# Nanobody changes against the hemophore HasA

The target was the hemophore HasA from Serratia marcescens.

Target sequence: MAFSVNYDSSFGGYSIHDYLGQWASTFGDVNHTNGNVTDANSGGFYGGSLSGSQYAISSTANQVTAFVAGGNLTYTLFNEPAHTLYGQLDSLSFGDGLSGGDTSPYSIQVPDVSFGGLNLSSLQAQGHDGVVHQVVYGLMSGDTGALETALNGILDDYGLSVNSTFDQVAAATAVGVQHADSPELLAA

Starting nanobody, with both chains numbered sequentially: QLQLVESGGGLVQAGGSLRLSCTASGSTYDMGWFRQGPGKEREFVAVIMAIGDRTYYVDSVKGRFTISRDNAKNTLYLQMNSLKSEDTAVYYCAANVSIDSEYSYWGKGTRVTVSS

All structures and binding calls here were computed, not measured.

## Step 1: S104T

Modelling S104T suggested essentially unchanged binding. Like serine, the binder's Thr104 lay against target Phe78 and hydrogen-bonded to its backbone, while its own backbone bonded to target Glu80. The extra methyl group apparently added little, and the starting design remained the parent sequence.

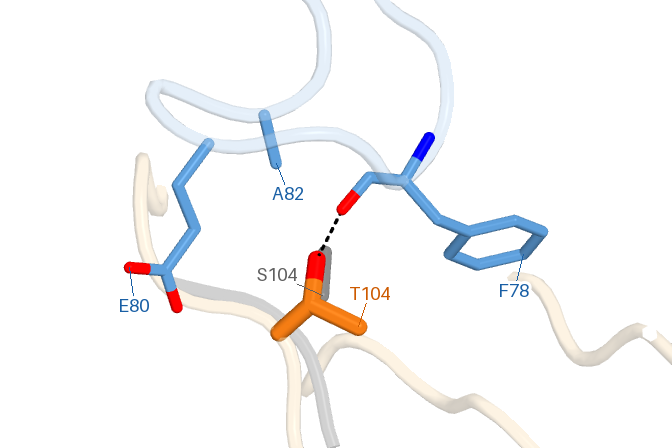
S104T, with the old side chain gray, the new one orange, and target Phe78, Glu80 and Ala82 blue. These views use one predicted model apiece and draw its polar contacts as dashes; the text follows the consensus of the predictions, so the two can differ.

## Step 2: I51V, Y103R, S104A

For I51V, Y103R and S104A, the computed call was improved binding. Binder Val51 met target Val30 and His32, where isoleucine had made no consistent contact. Arg103, like the tyrosine before it, only grazed target Glu80 and Ala82. Ala104 gave up the hydroxyl's bond to target Phe78 but kept the other contacts. No single change could be credited, and all three entered the parent sequence.

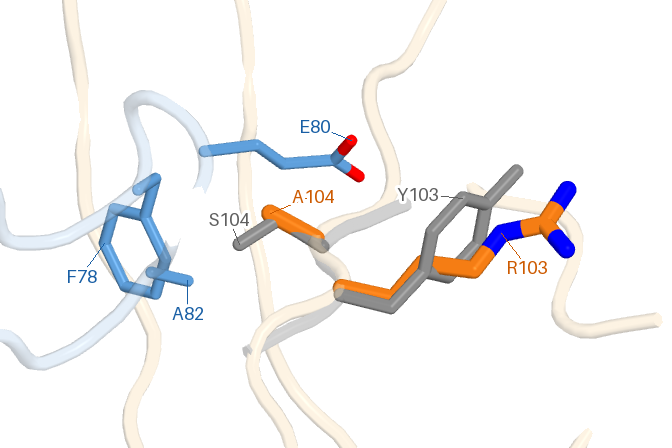
S104A and Y103R beside target Phe78, Glu80 and Ala82.

## Step 3: M31F, T55H, E102N

With M31F, T55H and E102N, the nanobody was predicted to bind far less strongly, and the changes were dropped. No reliable complex emerged. In the parent sequence, Met31 and Thr55 had little or no contact, whereas Glu102 rested against target Pro81 and His128 and bonded to the backbones of Ala82 and His128. Shortening and neutralizing it may have disrupted that patch.

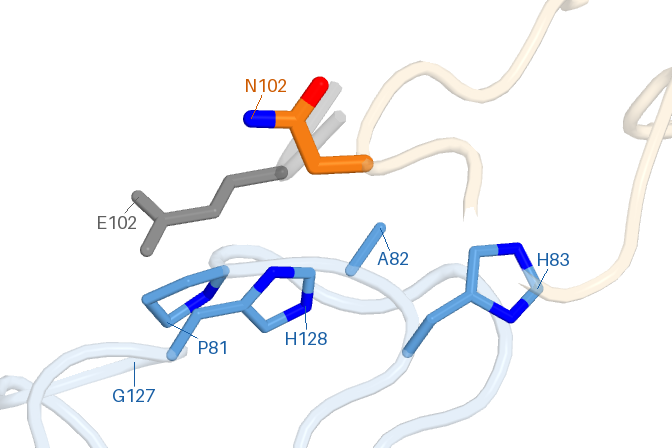
E102N near target Pro81, Ala82 and His128.

## Step 4: V51I, A94V, N96E

V51I, A94V and N96E together sharply reduced predicted binding, so the parent sequence stayed. Binder Ala94 and Asn96 had both touched target Phe78, and Val51 had touched target Val30 and His32. The variant could not be placed with confidence, leaving no new contacts to explain the loss.

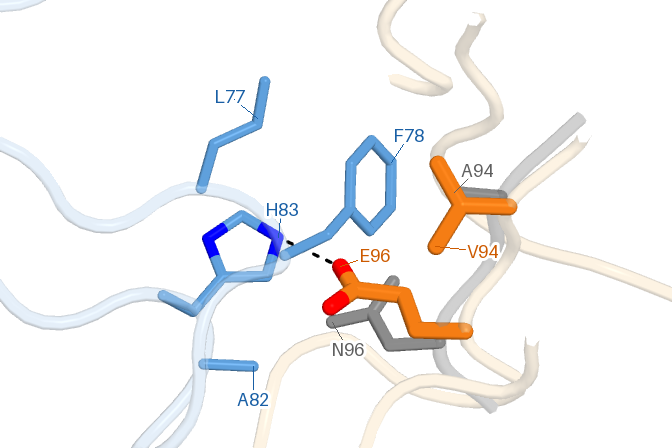
N96E and A94V near target Leu77, Phe78 and His83.

## Step 5: V51I, A94V, A104T

The model of V51I, A94V and A104T pointed to about the same binding as the parent sequence, which was retained. Binder Ile51 reached target Val30, Asn41 and Ser42, Val94 stayed on target Phe78, and Thr104 restored the bond to that residue's backbone. Binder residues 27 to 29 gained contacts around target His32 and Asn34. However, binder Phe44 left target Leu77, and binder Asn96 and Trp106 left Phe78, so gains and losses may have cancelled.

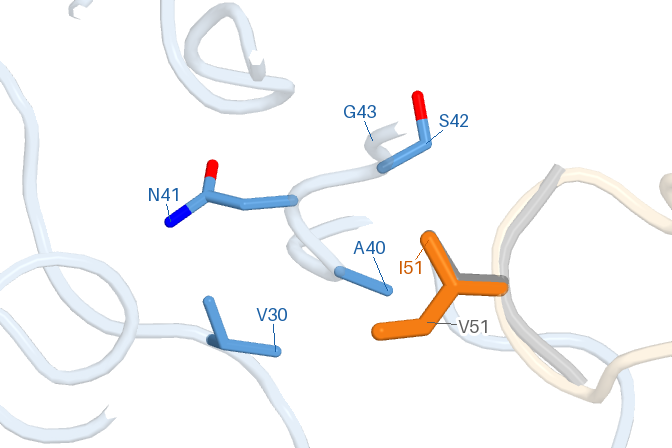
V51I near target Val30, Asn41 and Ser42, with the old binder laid onto the new pose.

## Step 6: T55E, A95W, R103K

The prediction for T55E, A95W and R103K was probably weakened binding, and none was kept. Binder position 55 still had no stable contact, and Trp95, despite its bulk, only skimmed target Phe78 as alanine had. Lys103 formed a salt bridge with target Glu80, while binder Tyr29 and Val51 gained contacts around target Thr38 and Asp39. These gains did not explain the apparent decline.

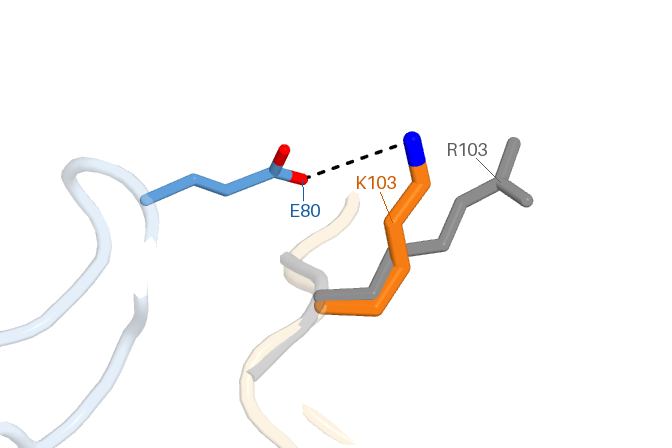
R103K beside target Glu80.

## Step 7: D30Y, A94I, D100N

Carrying D30Y, A94I and D100N, the binder was expected to bind much less strongly, and it was set aside. Its Asp30 and Ala94 had bordered target Phe78, while Asp100 had only brushed target His128. Two larger side chains might have crowded the Phe78 ring, but the modelled complex was too uncertain to show this.

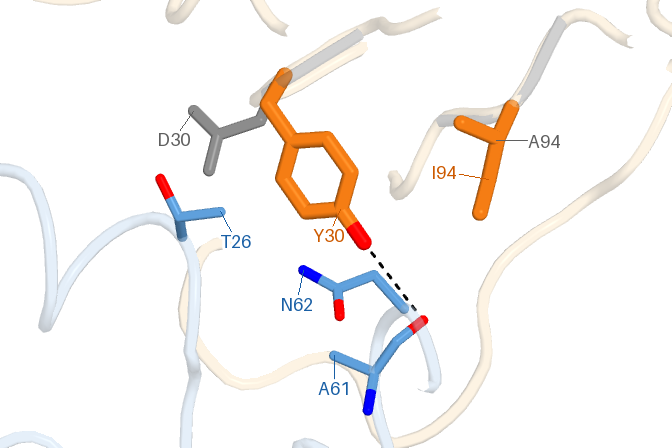
D30Y and A94I near target Thr26, Ala61 and Asn62, with the old binder laid onto the new pose.

## Step 8: V51I, R54K, A104S

V51I, R54K and A104S did essentially nothing to predicted binding and were not carried forward. Binder position 51 traded target Val30 and His32 for Val37 and Ser42. Lys54 bonded to the backbone of target Gly43, where arginine had grazed Asn41, and Ser104 regained the bond to target Phe78. Binder Tyr29 also gained contacts, perhaps offset by Phe44 and Asn96 leaving target Leu77 and Phe78.

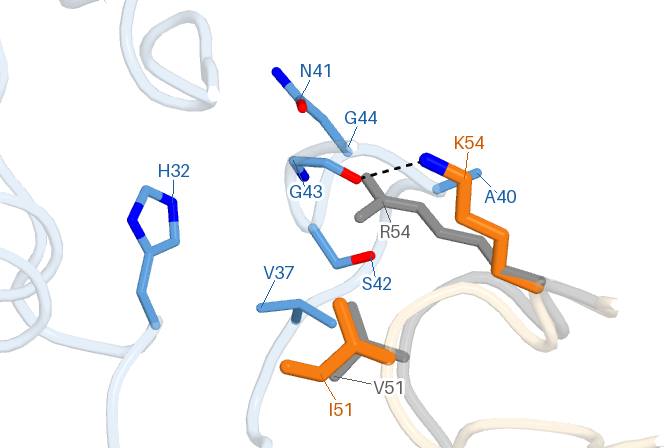
V51I and R54K near target Val37, Ser42 and Gly43, with the old binder laid onto the new pose.

## Step 9: M49F, V51S, A104R

Modelling M49F, V51S and A104R suggested far poorer binding, leaving the parent sequence in place. Binder Met49 had contacted target Tyr75, Val51 target Val30 and His32, and Ala104 target Phe78 and Glu80. Arginine may have been too long for a site that had accepted small residues, though without a trustworthy pose the other changes remained suspects.

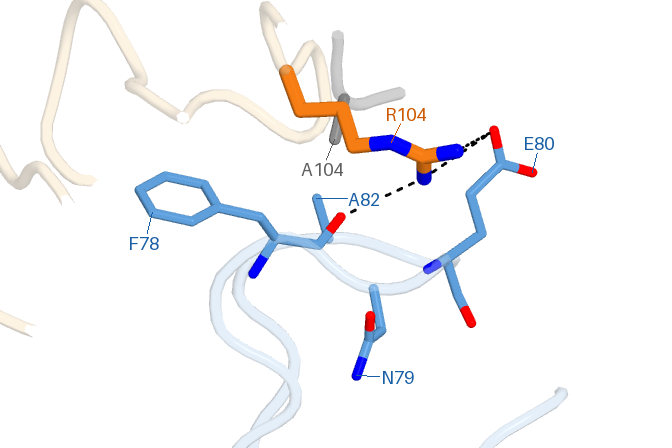
A104R among target Phe78, Asn79, Glu80 and Ala82.

## Step 10: A94V, I99L, A104T

For A94V, I99L and A104T, the computed call was improved binding, and this became the parent sequence. Binder Val94 offered target Phe78 more nonpolar surface, and Thr104 bonded to its backbone. Leu99, like isoleucine, lay against target His83 and Tyr137. Binder Tyr29 and Met49 picked up target Asn34 and Leu77, while binder Phe44 and Trp106 lost Leu77 and Phe78.

A94V and A104T had been neutral alongside V51I in step 5, so leucine's shape may have suited the two rings better. Those variants also differed at position 51, however, so I99L was not isolated.

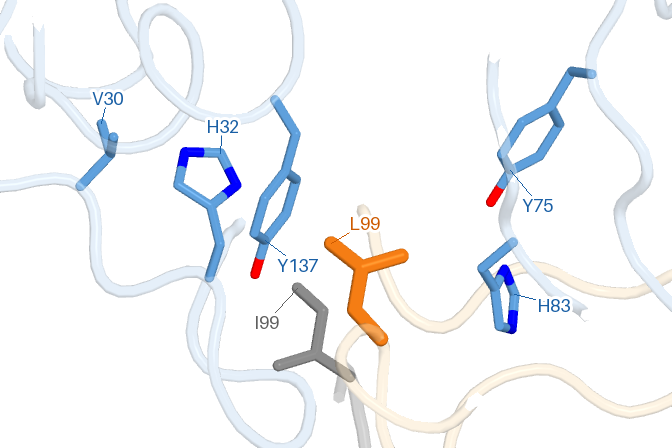
I99L near target Tyr75, His83 and Tyr137.

## Step 11: D30S, M31Q, T104L

With D30S, M31Q and T104L, predicted binding was far weaker, and the changes were discarded. No dependable pose was found. Binder Asp30 had touched target Phe78 and His83, while Met31 was peripheral. Leucine removed the hydroxyl at binder position 104, but alanine had been tolerated there, so bulk seemed the likelier problem if that position was responsible.

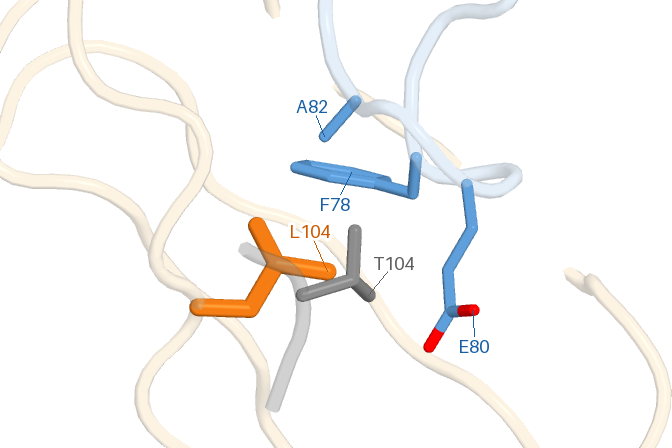
T104L beside target Phe78, Glu80 and Ala82.

## Step 12: N96E

N96E alone improved predicted binding and joined the parent sequence. Binder Glu96 kept asparagine's contacts with target Phe78 and His83, including the His83 hydrogen bond. It also reached target Ala82 and bonded to the Phe78 backbone, plausibly because it is one carbon longer. Binder Thr104 lost its own bond to that backbone and settled against target Glu80, while binder Val47 and Arg54 lost target Leu77 and Gly43.

The same change had been part of the large predicted loss in step 4, so its value appeared to depend on the rest of the sequence.

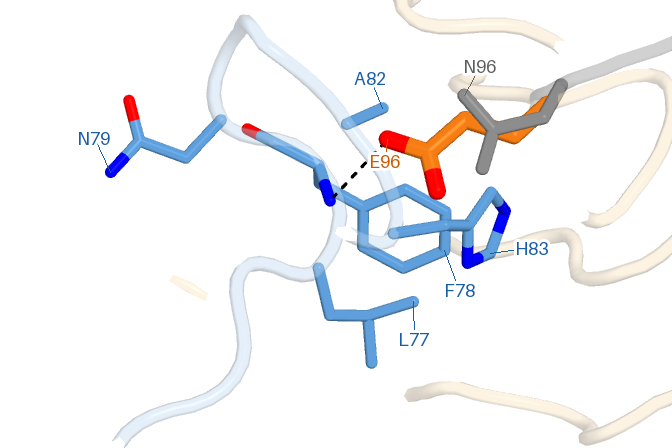
N96E among target Phe78, Ala82 and His83.

## Step 13: G52N, A95M, E96M

The model of G52N, A95M and E96M indicated far poorer binding, and the parent sequence was kept. The binder adopted a different pose, with Asn52 bonded to target Tyr106 and Met95 making no stable contact. Met96 still touched target Phe78 but lacked glutamate's hydrogen bonds, whose loss may have helped unseat the binder.

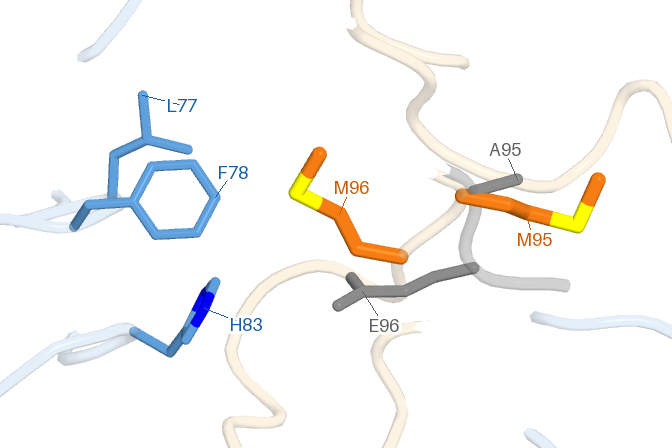
E96M and A95M near target Leu77, Phe78 and His83, with the old binder laid onto the new pose.

## Step 14: M49F, V94A, T104A

The prediction for M49F, V94A and T104A was weakened binding, and they were not adopted. Binder Phe49 met target Leu77 as methionine had, and both alanines still touched target Phe78. Position 104 kept only its backbone bond to target Glu80, and binder Arg103 lost its salt bridge there. A looser fit around Phe78 and Glu80 may have outweighed new contacts from binder Asp30, Val47 and Val51.

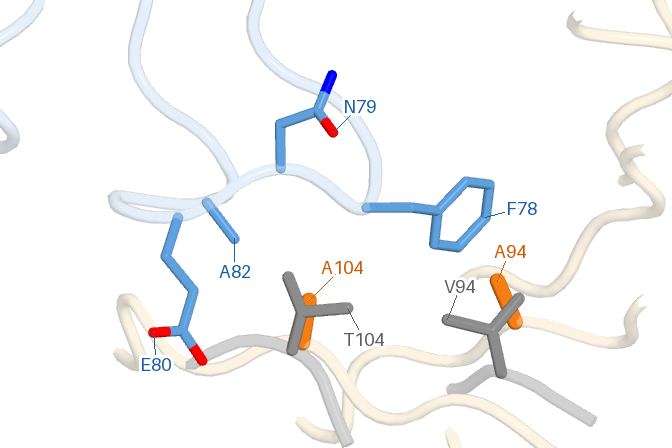
T104A and V94A near target Phe78, Asn79, Glu80 and Ala82.

## What the predictions favored

The best design came from step 12 and carried I51V, A94V, N96E, I99L, Y103R and S104T. It was predicted to bind far better than the start, with moderate confidence in its interface.

Final sequence: QLQLVESGGGLVQAGGSLRLSCTASGSTYDMGWFRQGPGKEREFVAVIMAVGDRTYYVDSVKGRFTISRDNAKNTLYLQMNSLKSEDTAVYYCVAEVSLDSERTYWGKGTRVTVSS

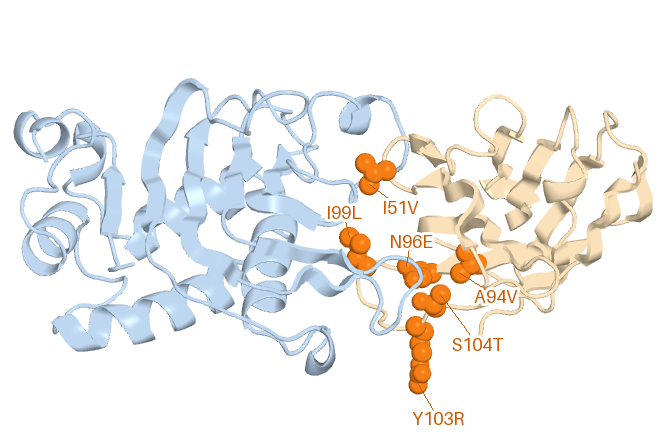
The final complex, with the target pale blue, the binder pale orange and the changed side chains as orange spheres.

The predictions favored a binder that surrounded target Phe78, using nonpolar Phe34, Val47 and Val94 together with Asp30, while binder Met49 covered the neighbouring target Leu77. The clearest single gain was glutamate at binder position 96, long and polar enough to bond to both target His83 and the Phe78 backbone.

Around that core, the favored binder set aliphatic Leu99 against target His83 and Tyr137, bonded Asp100 to that tyrosine, and placed Glu102 at target Pro81, Ala82 and His128. Its positive Arg103 paired with target Glu80, although such a bridge did not guarantee a gain. Binder position 104 accepted small residues: alanine, serine or threonine.

The predictions disfavored leucine or arginine at binder position 104, methionine at 96, asparagine at 102, phenylalanine at 49, and the tested replacements of Asp30 and Met31. Each was tried only alongside other changes, so these cautions remained tentative.